Target, the transcriptional antiterminator Rof from Pseudomonas: MTAYQPLNCDLHDYLEIACMHHYRLQVETIDGRTFAARALTTRTAASKEEFLLLHGDNGQFEVRLDQLLAISPLDVSARFGRIELAGAYCAIERAE

Starting design, a 75-residue minibinder: SAKKAARQRRVLWIIEEHLPLIEKKYKGKKLSLEEIKLLRMLLKFFKRYLVIAIRDGDDPNVIKRVELYVKIIEN

Modelled complex:
């Protein structure tokens, strides 16, 4: 069973807003990758793990929310900048 | 608190941007597939907001507005 901690609700809001507006995001993952992709939706699996569905250059793919370091909307209409997500996950996962 | 204020600003922004769609649903007008998908995402957003806002004692007037919108979307 894969341990998963839900994202802080304030940080989850930014993901949902990005999906509602289909923002193109610069996505940083905790493994050090950075890429751009368009936000599509969030999905909760039967395991209760949550995923961000993205549309990139090679089609659609998903990222589990606890693998996100940060998102930055690239659309000029966005009302927020870079949001660091891993801070809340890292604190929870490291038993802070 | 700063967290309550930020949460309220976000939900009010989303209400402002999508009120015409909520009103369209309320009036029973025909909705496109894209509009139905957007209402589903909006419903998820509002339901998450309500769980947290009620728990944390956010502005009851905003809570009641969002509760109304949830009923409209679910209907």
């Amino acid at each position: 069973m894969t341990a998963y901690q839900p994202l802080n609700c304030d940080l989850h809001d930014y993901l949902e807003i990005a999906c509602m507006h289909h923002y193109r995001l610069q996505v940083e993952t905790i493994d050090g990758r950075t890429f751009a992709a368009r936000a599509l939706t969030t999905r909760t699996a039967a395991s209760k793990e949550e995923f961000l569905l993205l549309h990139g250059d090679n089609g659609q793919f998903e990222v589990r929310l606890d693998q996100l370091l940060a998102i930055s909307p690239l659309d000029v209409s966005a009302r927020f900048g870079r949001i660091e997500l891993a801070g809340a996950y890292c604190a929870i996962e490291r038993a802070e | 608190s700063a967290k309550k204020a930020a949460r309220q600003r976000r939900v009010l922004w989303i209400i402002e941007e999508h009120l015409p769609l909520i009103e369209k649903k309320y009036k029973g007008k025909k909705l496109s597939l894209e509009e139905i998908k957007l209402l589903r995402m909006l419903l998820k957003f509002f339901k998450r907001y309500l769980v947290i806002a009620i728990r944390d004692g956010d502005d009851p007037n905003v809570i009641k507005r969002v509760e109304l919108y949830v009923k409209i979307i679910e209907n």

The site centered on a helical stretch of Rof running from C9 to H21. It presented acidic side chains (D10, D13, E16) beside a largely hydrophobic patch (Y14, I17, C19, M20), flanked by strand residues L40 to T42 and loop residues H22, R79 and F80. The starting binder faced it with helices 1 and 2. All structures and outcomes described here were computed, and none was measured. Each mutant was compared with the parent sequence, meaning the best design up to that point, and substitutions always refer to the binder.

### Mutant 1

R10→F + F45→H + R48→Y was strongly disfavored by the calculation. In the parent sequence, R10 on helix 1 formed salt bridges with Rof D10 and D13. On helix 2, F45 lay against Rof D13, E16, I17 and M20, and R48 paired with Rof E16. The mutant could not be placed reliably. Removing two positive charges and making a central ring more polar probably suited the site poorly, although the individual effects were not separated.

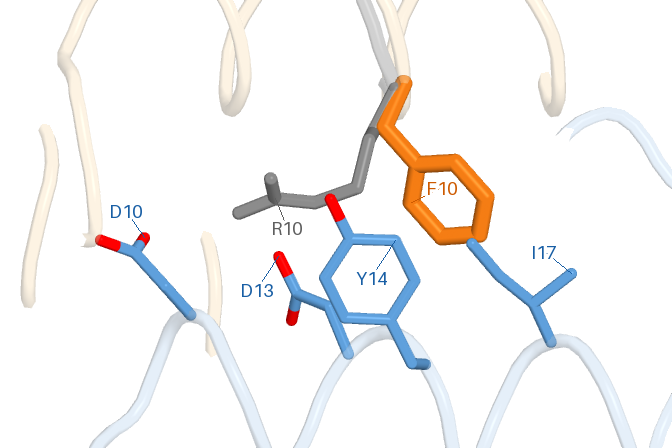
R10→F near Rof D10, D13, Y14 and I17, with the mutant overlaid on the parent pose, the old side chain in gray, the new one in orange and target residues in blue. The close-ups each come from a single predicted structure, whose polar contacts are dashed; the description keeps to bonds found in a majority of the models.

### Mutant 2

I14→K + E17→I + H18→R came out far behind in the prediction. All three positions lay on helix 1, where I14 had contacted Rof I17 and M20, E17 had hydrogen-bonded to Rof H21, and H18 had grazed that same histidine. No dependable pose emerged. A lysine facing the hydrophobic patch was a plausible liability, as was an isoleucine unable to make the hydrogen bond.

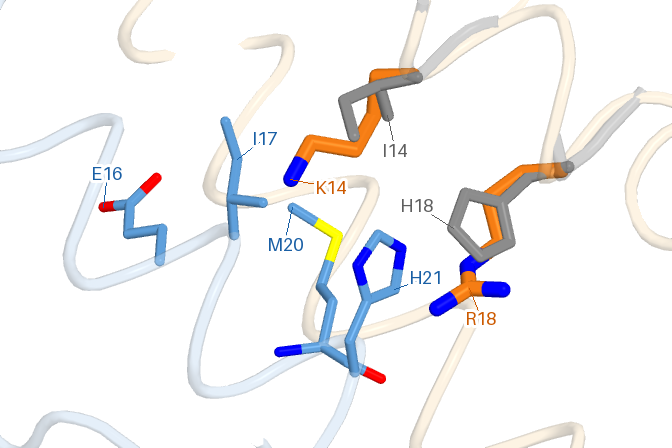
I14→K and H18→R, overlaid on the parent pose beside Rof E16, I17, M20 and H21.

### Mutant 3

The single substitution F45→Q was heavily disfavored by the calculation. The phenylalanine on helix 2 had spanned Rof D13, E16, I17 and M20, and without it the binder's placement became uncertain. Glutamine is polar and flexible, so the result suggested that the middle of the site needed a broad nonpolar surface. This also fitted mutant 1, which had histidine here.

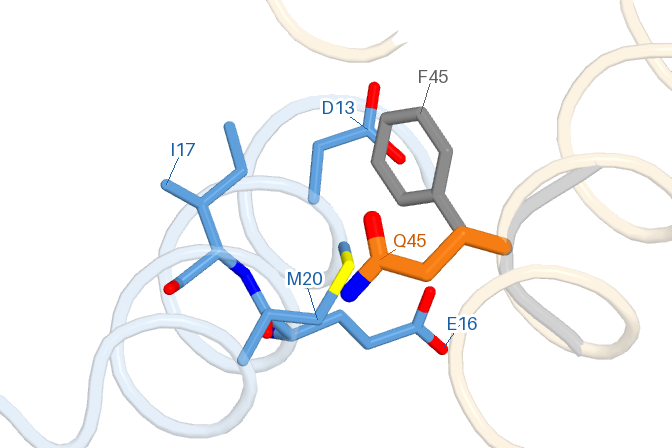
F45→Q, superimposed on the parent pose with Rof D13, E16, I17 and M20.

### Mutant 4

With I52→R, the design came out far ahead in the prediction. The isoleucine on helix 2 had rested against Rof C9, whereas arginine formed salt bridges with Rof D10 and D13. Its length and positive charge apparently let it exploit an acidic pair that a short hydrocarbon side chain could not. This mutant became the parent sequence.

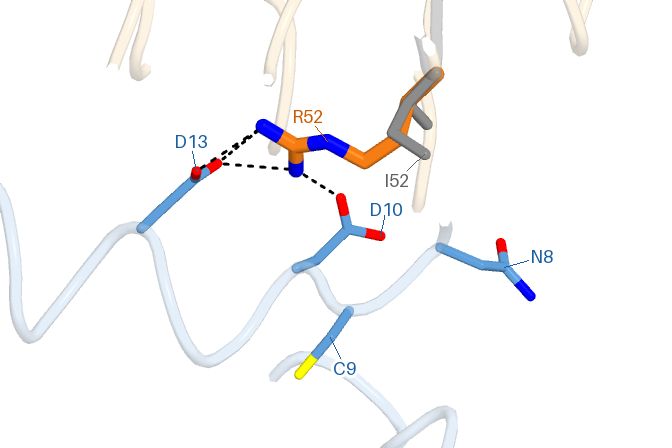
I52→R near Rof N8, C9, D10 and D13, with the previous binder overlaid on the new pose.

### Mutant 5

The calculation strongly disfavored K3→R + R7→K + R10→I + V51→W. On helix 1, isoleucine at position 10 still touched Rof Y14 but lost the hydrogen bond to it and the salt bridges to Rof D10 and D13. The bridge from binder R7 also disappeared, and the new R3 and K7 only brushed Rof D10. Position 51 made no stable contact in either form. Elsewhere, binder E17 exchanged its bridge to Rof R79 for a hydrogen bond to Rof H21. Reduced pairing with the aspartates was the likeliest explanation.

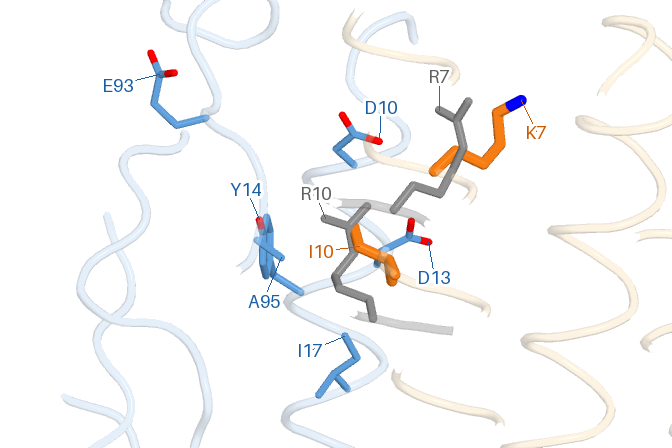
R10→I and R7→K, shown with Rof residues including D10, D13, Y14 and I17.

### Mutant 6

K29→E left the prediction essentially unchanged. This loop position had no persistent contact with Rof with either charge, and the substitution was not retained.

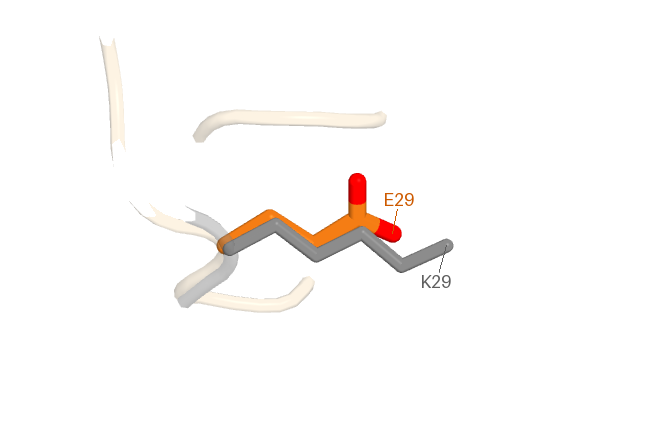
K29→E, with no Rof residue near enough to be drawn.

### Mutant 7

V51→A came out level with the parent sequence and was not kept. Although adjacent to R52 on helix 2, neither valine nor alanine engaged Rof steadily, just as tryptophan had not in mutant 5.

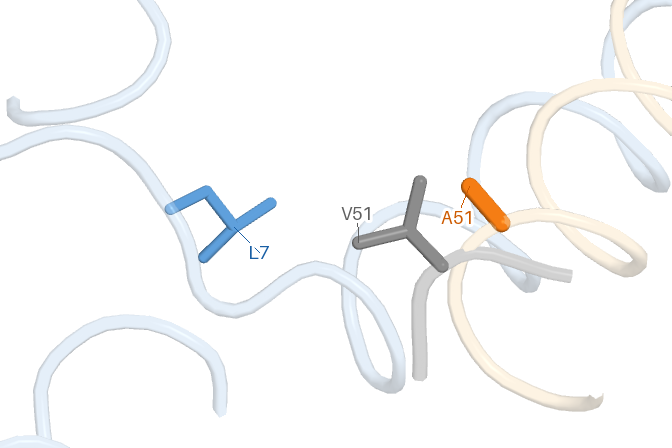
V51→A, shown with Rof L7.

### Mutant 8

A6→G + R9→Q + I14→V + H18→F, all on helix 1, was favored by the calculation. Binder H18 had hydrogen-bonded to Rof H21, while phenylalanine packed against both Rof M20 and H21. Valine at position 14 preserved the contacts with Rof I17 and M20, and positions 6 and 9 stayed out of the interface. The pose shifted: binder E17 gained packing against Rof H21, R7 lost its bridge to Rof D10, and W13 left Rof I17. Wider coverage of the hydrophobic patch may have produced the gain, but no substitution was tested alone. All four were carried forward.

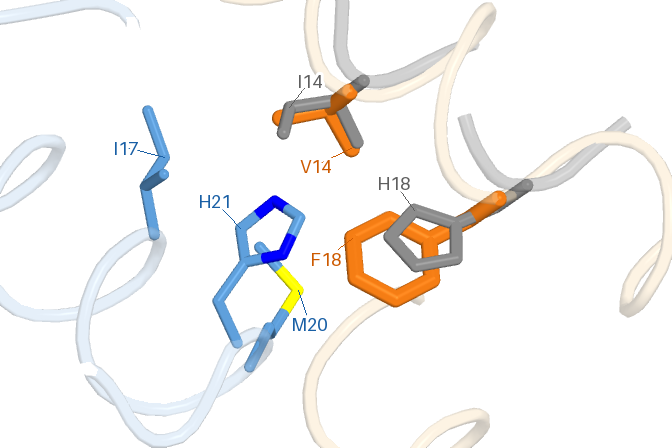
I14→V and H18→F beside Rof I17, M20 and H21.

### Mutant 9

R10→N + E17→Q + R48→Y fell behind in the prediction. Asparagine at position 10 hydrogen-bonded to Rof Y14 but gave up the salt bridges to Rof D10 and D13. Glutamine at position 17 lost the bridge to Rof R79 and scarcely reached Rof H21. Tyrosine at position 48 lay against Rof L7 and H12, without the arginine's bridges to Rof D13 and E16. The pose moved, restoring the link from binder R7 to Rof D10 and bringing W13 onto Rof I17 and H21, but this apparently did not offset neutralizing three charged positions.

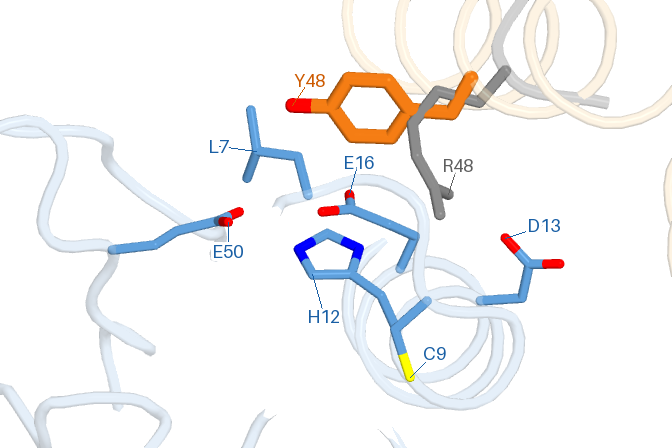
R48→Y among Rof L7, C9, H12, D13, E16 and E50.

### Mutant 10

K4→R + E17→V + L38→K was disfavored by a wide margin in the calculation. Valine at position 17 lacked the hydrogen bond to Rof H21 and the salt bridge to Rof R79. On helix 2, L38 had packed against Rof M20, which lysine hardly touched. Arginine at position 4 added only glancing contacts. Putting a nonpolar group at a polar contact and a charge at a nonpolar one could each have contributed.

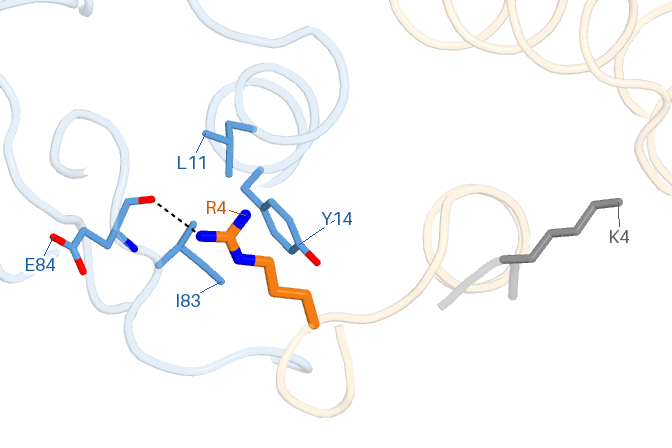
K4→R near Rof L11, Y14, I83 and E84, with the previous binder overlaid on the new pose.

### Mutant 11

The calculation favored G6→A + E17→D + L42→I. The shorter aspartate at position 17 kept the interactions with Rof H21 and R79. Isoleucine at position 42 on helix 2 made less contact with Rof M20 than leucine had, and the restored A6 had no steady partner. Elsewhere, binder K3 and R7 gained salt bridges to Rof D10. Alanine may have stabilized helix 1 relative to glycine, or aspartate may have adjusted its seating, but contacts at the substituted positions did not explain the gain. The mutant became the parent sequence.

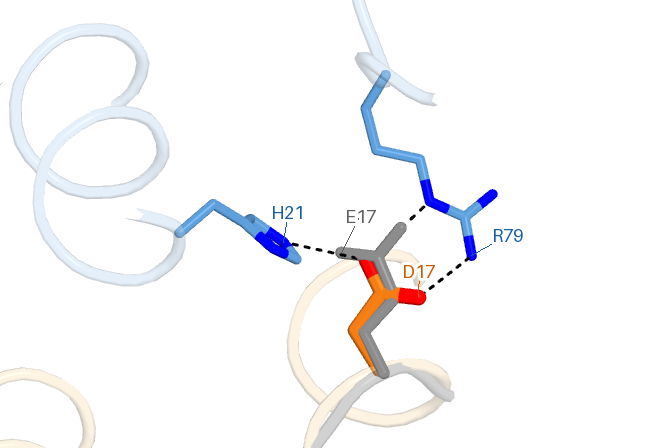
E17→D with Rof H21 and R79.

### Mutant 12

K3→N was neither favored nor disfavored by the calculation. Asparagine lost the lysine's packing and salt bridge with Rof D10. This contact at the start of helix 1 appeared dispensable, perhaps because binder R7, R10 and R52 also paired with that aspartate. The parent sequence kept K3.

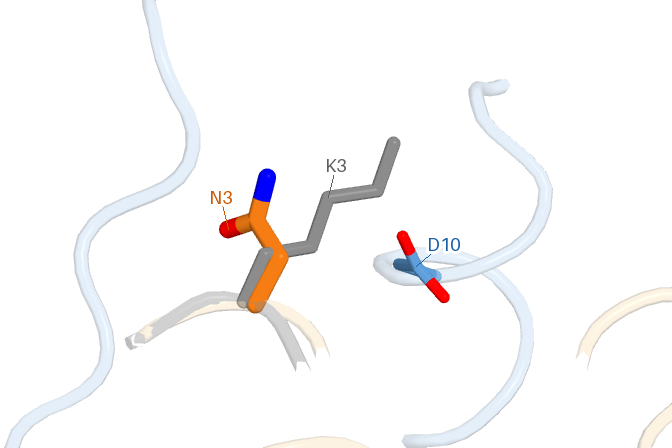
K3→N beside Rof D10.

### Mutant 13

R10→D + V14→I + M41→I finished far behind in the prediction. Aspartate at binder position 10 retained only packing against Rof I17, losing the bridges to Rof D10 and D13 and the hydrogen bond to Rof Y14. Binder K3 and R7 also lost their bridges. Isoleucine at position 14 made the same contacts as valine, while isoleucine at position 41 on helix 2 kept Rof C19 and M20 and added Rof E16 and T41. Placing a negative charge beside the acidic patch probably outweighed the added packing.

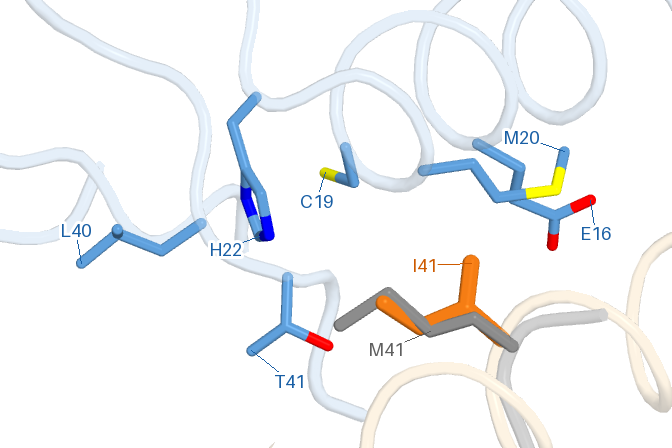
M41→I among Rof E16, C19, M20, H22, L40 and T41.

### Mutant 14

I54→K made no appreciable difference to the prediction. Neither side chain at this helix 2 position contacted Rof consistently, and isoleucine was retained.

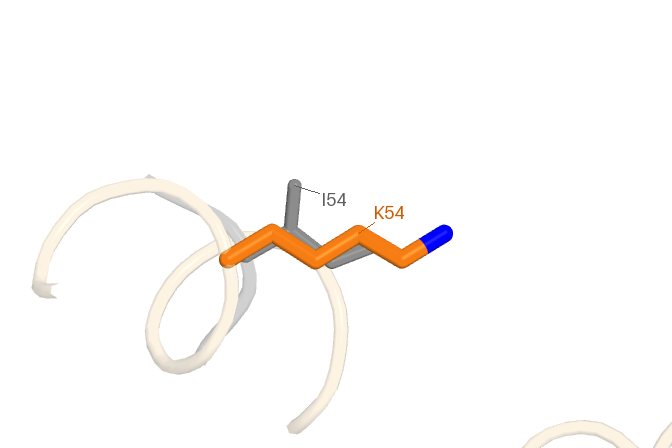
I54→K, with no target residue within drawing range.

### Mutant 15

Q8→K + K29→E + R65→E came out about even with the parent sequence. The positions lay on helix 1, a loop and helix 3, respectively, and none had a lasting contact with Rof before or after. Charge seemed to matter little away from the interface, and the substitutions were not adopted.

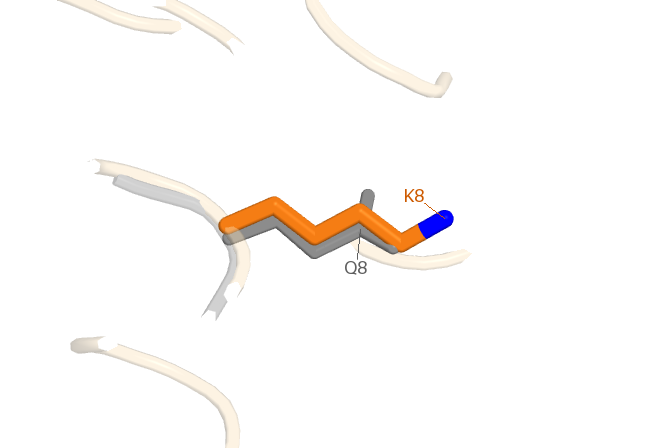
Q8→K, with no Rof residue close enough to appear.

### Mutant 16

For K27→L, the calculation showed no clear preference. Neither lysine nor leucine at this far end of helix 1 engaged Rof steadily, and the parent sequence was unchanged.

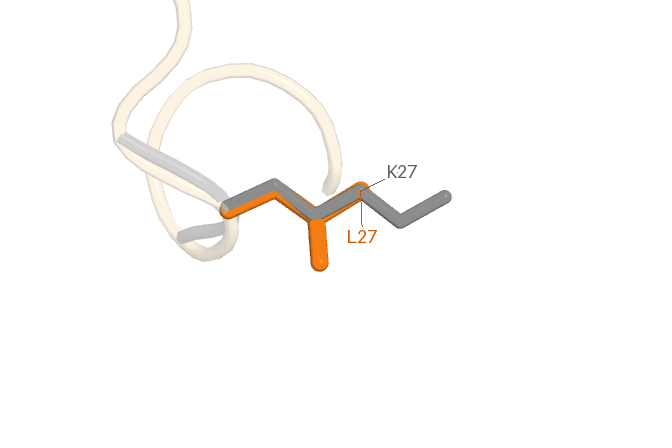
K27→L, with no target residue near enough to show.

### Final design

The best design overall was mutant 11: SAKKAARQQRVLWVIEDFLPLIEKKYKGKKLSLEEIKLLRMILKFFKRYLVRAIRDGDDPNVIKRVELYVKIIEN

It differed from the start by R9→Q + I14→V + E17→D + H18→F + L42→I + I52→R and came out far ahead of it in the prediction, with a confidently modelled interface.

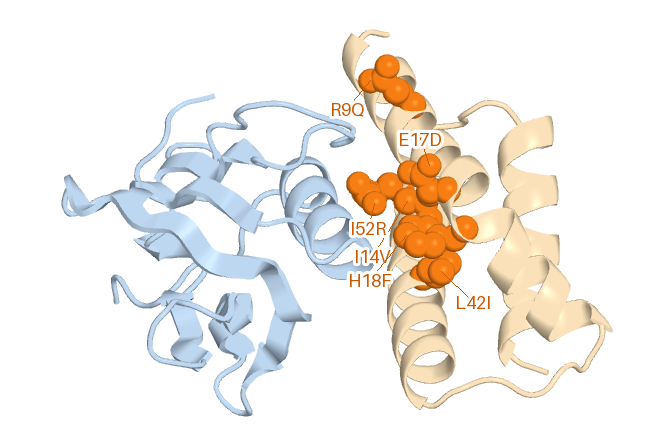
The whole final complex, with Rof in pale blue, the binder in pale orange and side chains that differ from the start as orange spheres.

### What the predictions favored

Opposite Rof's acidic residues, the predictions favored long, positively charged side chains: binder R10 and R52 against Rof D10 and D13, supported by R7, and binder R48 against Rof E16. Only the benefit of R52 was isolated, and the peripheral bridge from K3 was expendable.

Around Rof I17 and M20, they favored nonpolar side chains. The clearest evidence was for binder F45, accompanied by V14, F18, L38 and M41. At the edge of this patch, the leading designs kept an acidic residue at binder position 17 for Rof H21 and R79. Binder W13 and E16 also met Rof R79, and K44 hydrogen-bonded to Rof T42, but these three were never varied.

The predictions argued against a polar replacement for binder F45. They also disfavored combinations that removed arginine from position 10 or 48, removed the acid from position 17, or put lysine at position 14 or 38. Substitutions outside the interface, tested without interface changes at positions 8, 27, 29, 51, 54 and 65, had little effect on predicted binding.